# Mutations in a minibinder against autophagy-related protein 8B

The target was autophagy-related protein 8B from Embryophyta.

Target sequence: MAKSSFKLDHTLERRQAEANRIREKYSDRIPVIVEKAERSDIPDIDKKKYLVPADLTVGQFVYVVRKRIKLSPEKAIFIFVKNTLPPTAALMSAIYEENKDEDGFLYMTYSGENTFGLL

Starting binder sequence: MSELEIRIARLDKIVEIILKSDNMEEEAKKVVKKLSSADIKIMLYLLEKKAKKDKKRKKRIEELYQKLRENLLLQEFDDND

Predicted complex (target, then binder):
């Protein structure tokens, strides 16, 4: 059960239109919605809508999200796609093609806890 | 000059303009929105070379490298993009 704040705030039609527009403008990049898991005390990210290079690995993506939220080096971060941890060596383009939403965005949730199945 | 040499020279000029700017973060965000990922990667390469040659500006050059890379790897966008 997904509780995306972005989906709650925007109609499917508007989300589809935006994803289509941004993909036309930046065809070499992947549109991602990044949201914090509701119960986690990890720092918030300031924006939800991002583009990442198609050839970025999941591991590199985790690193840059960690830097963006200024997470202390000793704190863990976990980033989920559809409640599953994606392989760190996978390309974001591969994750996108397999997991993109019907609106054209890839939805990813980050948390300080590996709470798979307890969302 | 070859097309590639012309392209690199233009990107180098842009890099130098940004290094002289008052707000490298804002300039990095602007170029990531305007240039292809391939061009940004060329700019990153140019910055690496400059940092090895220019000890006086090394810290500032490395700072721009990080800002440009971070904005490329996780680029914000809004309704106007």
């Amino acid at each position: 059960m997904a509780k995306s704040s972005f989906k709650l705030d925007h109609t499917l039609e508007r989300r589809q239109a935006e994803a289509n527009r941004i993909r036309e403008k930046y065809s070499d990049r992947i549109p991602v919605i990044v949201e914090k898991a509701e119960r986690s005390d990890i720092p918030d990210i300031d924006k939800k809508k991002y583009l990442v290079p198609a050839d970025l690995t999941v591991g590199q993506f985790v690193y840059v999200v960690r830097k963006r939220i200024k997470l202390s080096p000793e704190k863990a971060i976990f980033i989920f796609v559809k409640n599953t941890l994606p392989p760190t060596a996978a390309l974001m383009s591969a994750i996108y093609e397999e997991n993109k939403d019907e609106d054209g965005f890839l939805y990813m949730t980050y948390s300080g806890e590996n709470t798979f199945g307890l969302l | 000059m070859s097309e590639l040499e012309i392209r690199i020279a233009r990107l180098d000029k842009i890099v130098e303009i940004i290094l002289k700017s008052d707000n490298m973060e804002e300039e990095a965000k602007k170029v990531v929105k305007k240039l292809s990922s391939a061009d940004i990667k060329i700019m990153l390469y140019l910055l690496e070379k400059k940092a090895k040659k220019d000890k006086k500006r090394k810290k500032r050059i490395e700072e721009l490298y990080q800002k440009l890379r971070e904005n490329l790897l996780l680029q914000e966008f809004d309704d106007n993009d």

All structures and binding outcomes here were predicted by computer, and none was measured.

Trial 1. Binding with p.Lys41Phe was predicted to worsen greatly relative to the starting design, the first incumbent. Lys41, in the binder's third helix, had formed a salt bridge with Asp55 in a target loop. Phenylalanine offered that carboxylate no positive charge, which may explain why the variant could not be placed reliably on the target.

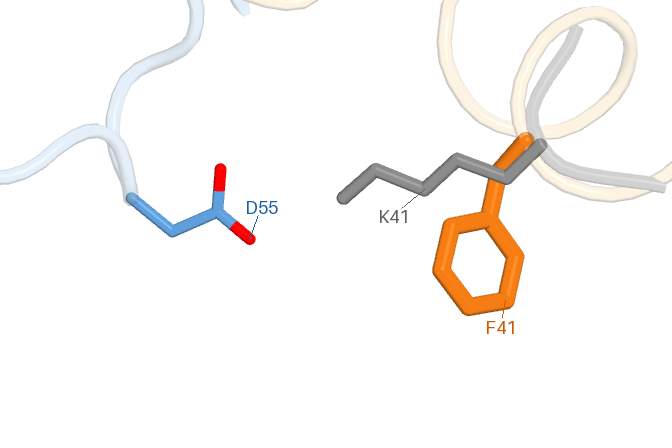
Binder p.Lys41Phe near target Asp55, overlaid on the incumbent's pose, with the old side chain gray, the new one orange and target residues blue. The close-ups each come from a single predicted structure, whose polar contacts are dashed; the description keeps to bonds found in a majority of the models.

Trial 2. The p.Val32Ile variant was predicted to bind far less strongly than the incumbent. Val32, in the binder's second helix, had hydrogen-bonded to target Arg29 through its backbone, which isoleucine could also have done. The variant's position on the target was nevertheless uncertain, and the contacts did not explain why.

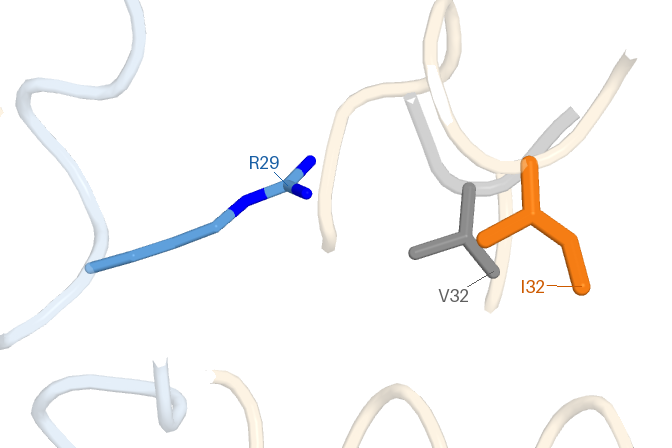
Binder p.Val32Ile near target Arg29, overlaid on the incumbent's pose.

Trial 3. The binder bearing p.Glu70Gln was expected to stick to the target much worse than the incumbent. Glu70, in the binder's fourth helix, had made a salt bridge with Lys67 on a target helix. Glutamine kept the approximate shape without the charge and gave no dependable complex, suggesting that the charge mattered.

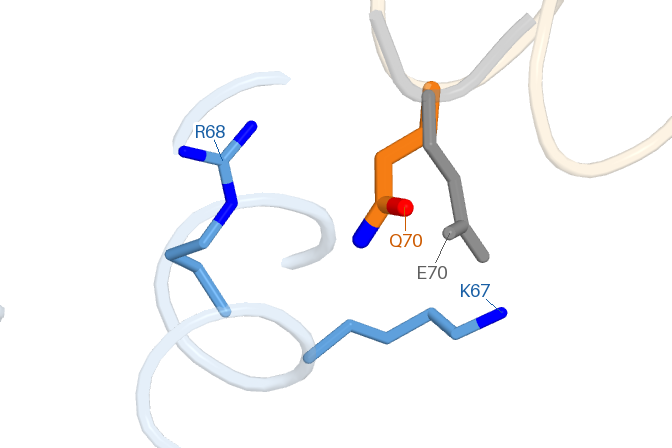
Binder p.Glu70Gln near target Lys67 and Arg68, overlaid on the incumbent's pose.

Trial 4. Computed binding with p.Phe77Met worsened sharply. Phe77, in the binder's C-terminal tail, had sat among target Glu18, Ile22, Lys49, Tyr50, Leu51 and Phe105, in a pocket between helix and strand. The variant had no well-defined binding mode. Methionine, though hydrophobic, presumably lacked the broad, rigid face needed to fill this pocket.

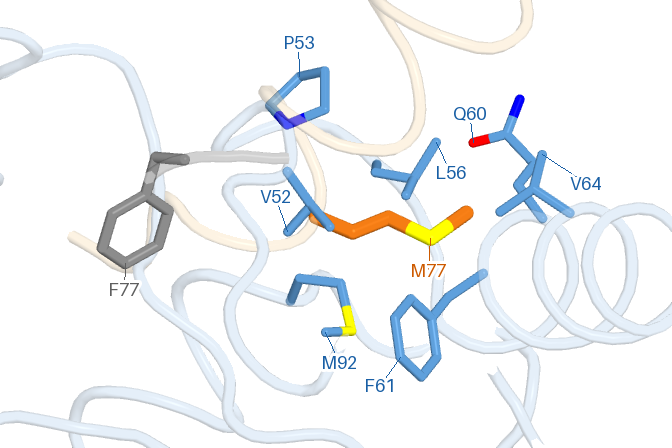
Binder p.Phe77Met overlaid on the incumbent's pose, with target Val52, Pro53, Leu56, Phe61 and Val64 among the residues drawn.

Trial 5. The p.Leu73Gln variant was expected to bind far more weakly than the incumbent. Leu73, at the end of the binder's fourth helix, had covered a nonpolar patch formed by target Pro53, Leu56 and Val64. With glutamine, no trustworthy arrangement emerged. Burying a polar amide against side chains that could not hydrogen-bond to it was the likely cost.

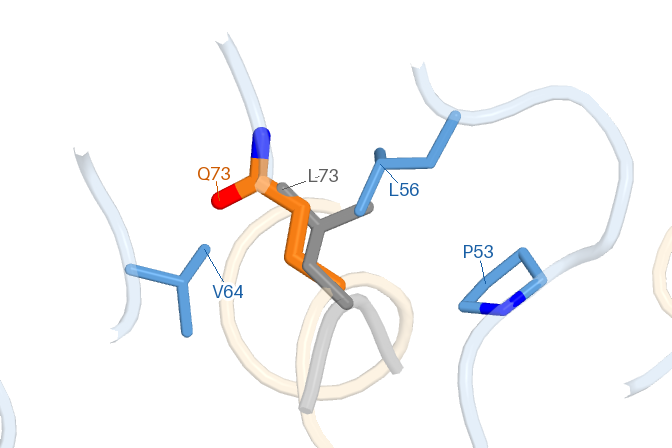
Binder p.Leu73Gln with target Pro53, Leu56 and Val64.

Trial 6. The binder bearing p.Leu73Phe was predicted to stick better than the incumbent. Like leucine, phenylalanine rested against target Pro53, Leu56 and Val64, and its larger ring plausibly covered them more fully. Binder Leu72 also gained contact with Pro53, while binder Glu76 no longer lay close to the like charge of target Asp46. Either shift may have helped. The mutation was carried forward in the new incumbent.

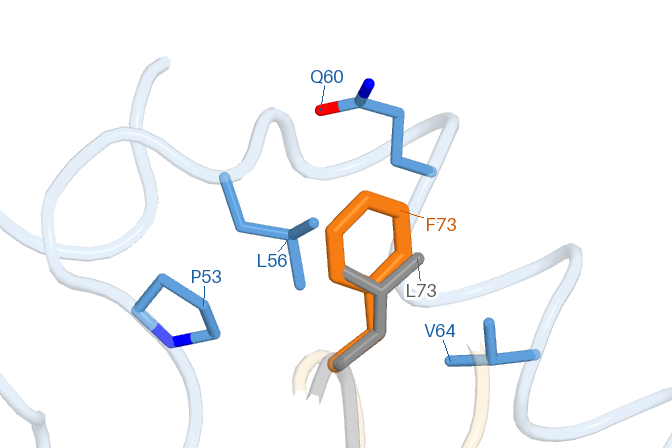
Binder p.Leu73Phe with target Pro53, Leu56, Gln60 and Val64.

Trial 7. Binding with p.Phe73Lys was predicted to deteriorate severely. A charged, flexible side chain replaced the ring that had lain against target Pro53, Leu56 and Val64, and the complex became uncertain. Together with the glutamine result, this suggested that the patch needed a nonpolar partner.

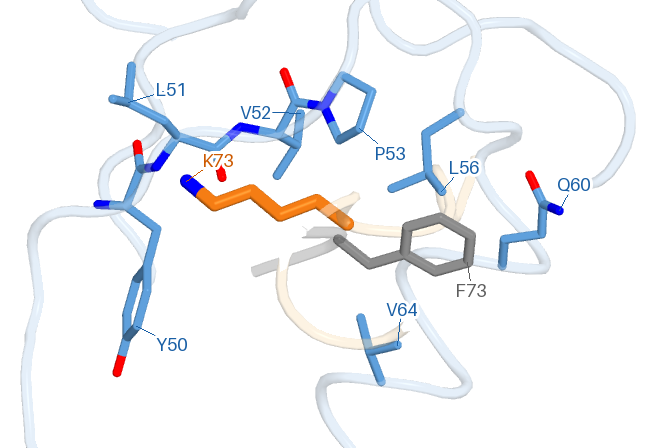
Binder p.Phe73Lys near target Pro53, Leu56 and Val64, overlaid on the incumbent's pose.

Trial 8. The p.Phe77Leu variant was computed to bind much less strongly than the incumbent. Leucine removed the binder's aromatic ring from the pocket lined by target Ile22, Leu51 and Phe105, and no reliable placement was found. As with methionine, hydrophobicity alone seemed insufficient, and ring shape or volume appeared to count.

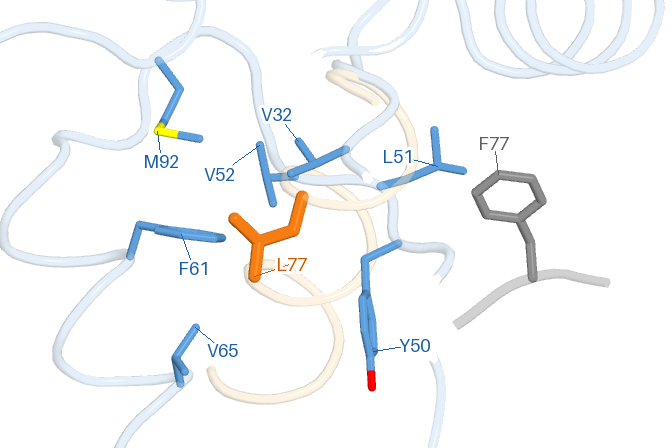
Binder p.Phe77Leu overlaid on the incumbent's pose, with target Tyr50, Leu51, Val52 and Phe61 among the residues drawn.

Trial 9. The binder bearing p.Gln75Leu was expected to stick far worse than the incumbent. Gln75, in the binder's tail, had leaned against target Leu51, paired with it backbone to backbone, and hydrogen-bonded to target Arg29. The variant's binding mode was unresolved. Leucine could in principle keep the backbone pairing, so losing the amide's bond to Arg29 was the likelier cause.

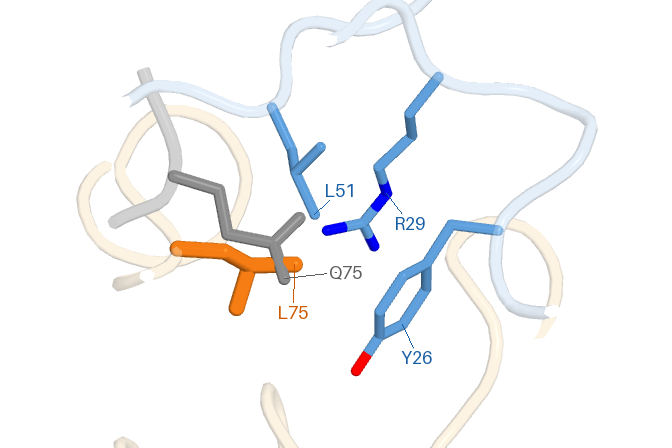
Binder p.Gln75Leu with target Tyr26, Arg29 and Leu51.

Trial 10. Modelled binding with p.Leu74Phe worsened greatly. Leu74, at the start of the binder's tail, had nestled among target Tyr50, Phe61, Val64, Val65 and Arg68, with a backbone hydrogen bond to Arg68. Phenylalanine kept all of these and also reached target Val34 and Ile45. The contacts alone therefore did not explain the loss, although the ring may have crowded a pocket better sized for leucine.

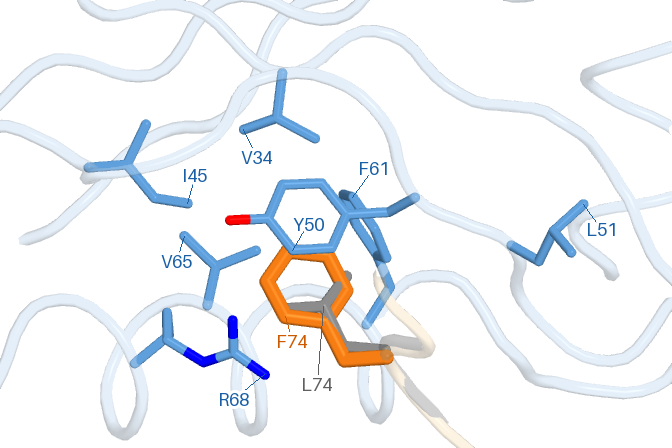
Binder p.Leu74Phe with target Val34, Ile45, Tyr50, Phe61, Val65 and Arg68.

Trial 11. The p.Glu76Gln variant was predicted to bind far less tightly than the incumbent. Glu76, in the binder's tail, had lain along target Lys47 and Tyr50 and formed a salt bridge with target Arg68. The neutral amide gave no convincing complex. As at binder position 70, a negative charge seemed important opposite the target's basic residues.

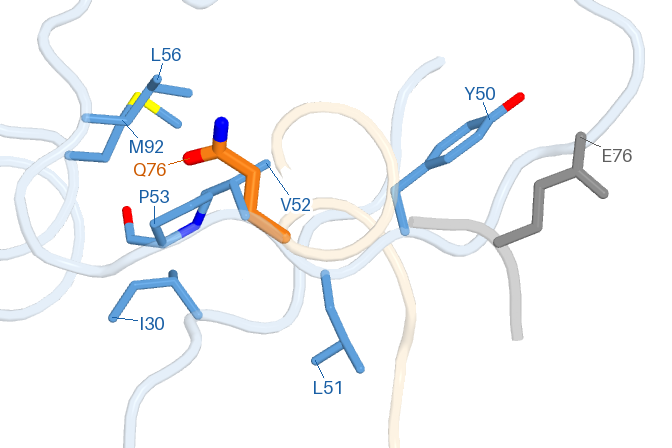
Binder p.Glu76Gln overlaid on the incumbent's pose, with target Tyr50, Leu51, Val52 and Pro53 among the residues drawn.

Trial 12. The binder bearing p.Ser37Thr was predicted to stick better than the incumbent. Ser37, in the binder's third helix, had hydrogen-bonded through its side chain to target Asp28 and Arg29, and through its backbone to Asp28. Threonine kept the side-chain bonds but lost the backbone one, so the contacts did not account for the gain. Its extra methyl group may have steadied the hydroxyl. The new incumbent carried both Thr37 and Phe73.

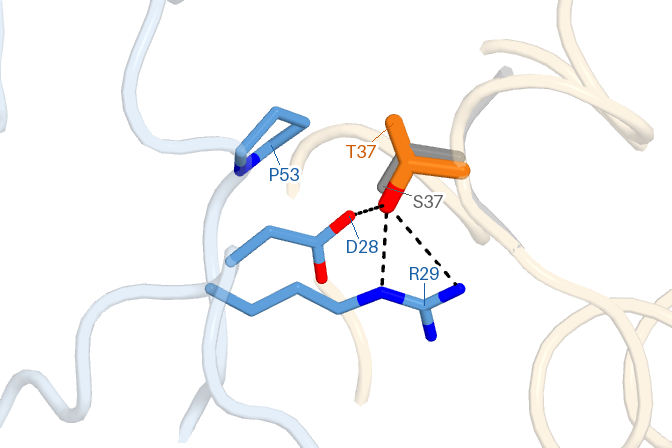
Binder p.Ser37Thr with target Asp28, Arg29 and Pro53.

Trial 13. Binding with p.Lys41Phe, now tested alongside Thr37 and Phe73, was again predicted to worsen greatly. The binder lost the lysine that paired with target Asp55, and once more it could not be positioned with confidence. The gains elsewhere apparently did not make up for a bulky, uncharged residue here.

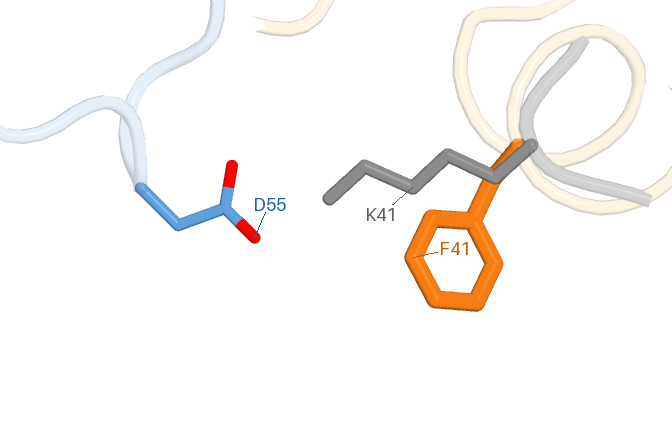
Binder p.Lys41Phe near target Asp55, overlaid on the incumbent's pose.

Trial 14. The p.Lys41Ser variant was predicted to bind less strongly than the incumbent. Serine lost the salt bridge to target Asp55 and made no persistent contact of its own. Binder Thr37 also shifted, losing its hydrogen bond to target Arg29 while gaining a backbone bond to Asp28 and close contact with both. Serine cost less than phenylalanine had, suggesting that the missing charge hurt in each case and that the ring added a further penalty.

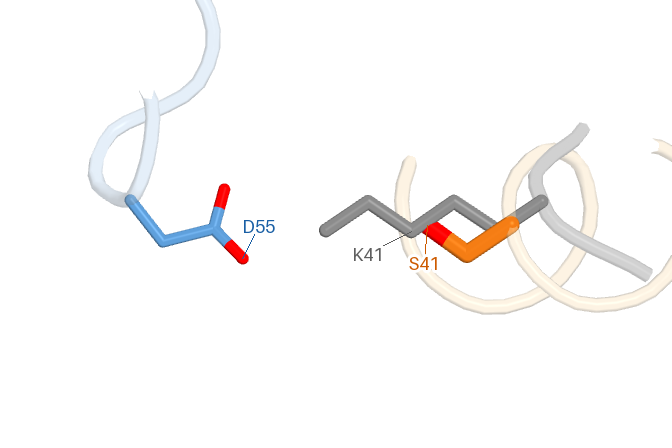
Binder p.Lys41Ser with target Asp55.

Trial 15. The binder bearing p.Phe77Met, retried with Thr37 and Phe73 present, was expected to stick far worse than the incumbent. Without the ring that had contacted target Ile22, Leu51, Phe105 and their neighbors, the binding mode was again unclear. The apparent need for an aromatic residue thus persisted in the improved design.

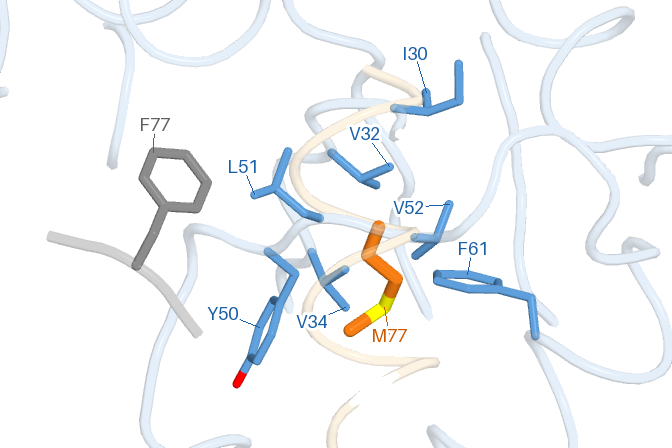
Binder p.Phe77Met overlaid on the incumbent's pose, with target Val32, Tyr50, Leu51 and Phe61 among the residues drawn.

Trial 16. Predicted binding with p.Phe77Trp held about level. Like phenylalanine, tryptophan touched target Glu18, Ile22, Lys49, Tyr50, Leu51 and Phe105, and it added a hydrogen bond to the Tyr50 backbone. Binder Thr37 also gained a backbone bond to target Asp28. The pocket seemed to accept either aromatic side chain, but the extra bonds brought no clear advantage, and the incumbent kept Phe77.

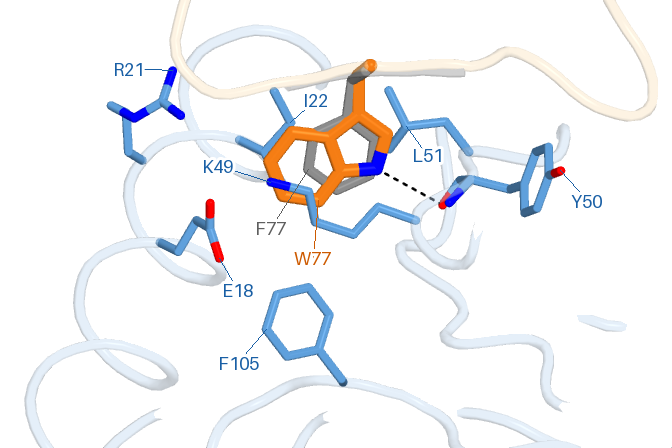
Binder p.Phe77Trp with target Glu18, Arg21, Ile22, Lys49, Tyr50, Leu51 and Phe105.

Trial 17. The p.Asp78Val variant was expected to bind much more weakly than the incumbent. Asp78, in the binder's tail, had made a backbone hydrogen bond to Arg21 on a target helix, whereas valine only grazed Arg21. Its branched side chain may have disturbed the local backbone, or the lost negative charge may have weakened attraction to this basic surface.

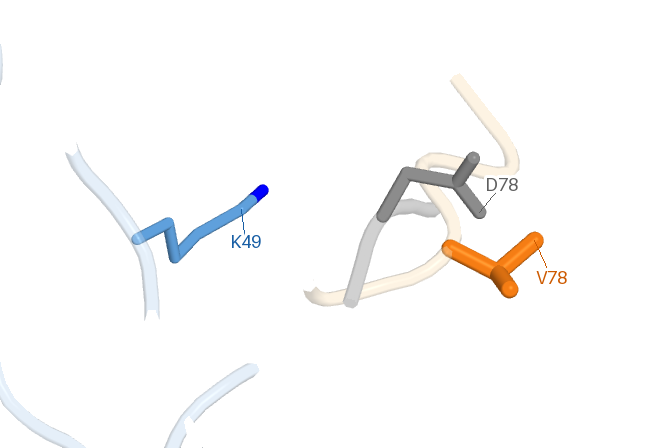
Binder p.Asp78Val with target Lys49.

Trial 18. The binder bearing p.Leu72Glu was predicted to stick far worse than the incumbent. Leu72, in the binder's fourth helix, had rested against target Pro53 since the introduction of Phe73. Glutamate left the complex poorly defined, plausibly because a carboxylate was ill suited to covering the nonpolar proline ring.

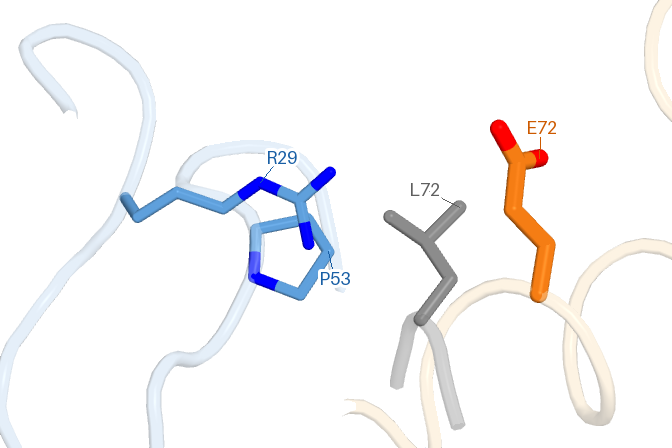
Binder p.Leu72Glu with target Arg29 and Pro53.

The best design overall carried p.Ser37Thr and p.Leu73Phe. Its interface was modelled with confidence, and it was predicted to bind far better than the starting design.

Final binder sequence: MSELEIRIARLDKIVEIILKSDNMEEEAKKVVKKLSTADIKIMLYLLEKKAKKDKKRKKRIEELYQKLRENLFLQEFDDND

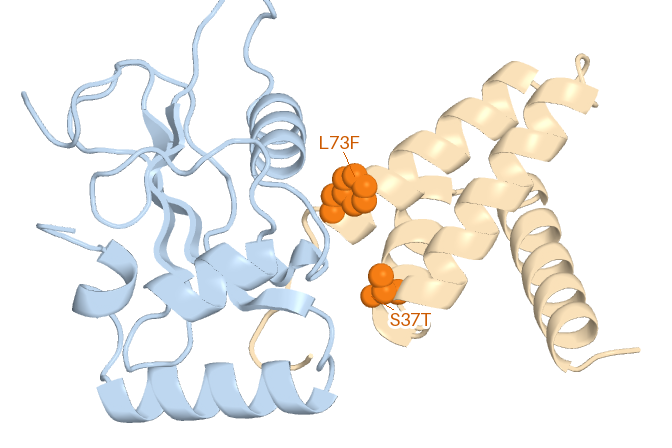
The final complex, with the target pale blue, the binder pale orange and the side chains that differ from the start shown as orange spheres.

The predictions favored an interface centered on the end of the binder's fourth helix and its tail. Binder position 77 needed an aromatic residue, phenylalanine or tryptophan, in the pocket lined by target Ile22, Leu51 and Phe105. Position 74 preferred leucine to phenylalanine against target Tyr50, Phe61 and Val65. Position 73 did best with phenylalanine over target Pro53, Leu56 and Val64, with Leu72 beside it on Pro53.

Around these nonpolar contacts, the predictions favored complementary charges: binder Lys41 with target Asp55, Glu70 with target Lys67, and Glu76 with target Arg68. They also favored hydrogen bonds from binder Thr37 to target Asp28 and Arg29, from Gln75 to target Arg29 and the Leu51 backbone, and from the Asp78 backbone to target Arg21.

The changes to avoid, on these predictions, were neutralizing those salt bridges, placing polar or charged residues on the Pro53 patch, enlarging Leu74, removing the ring at position 77, and making position 75 or 78 hydrophobic. Even isoleucine in place of binder Val32 was disfavored, so chemical similarity alone was a poor guide.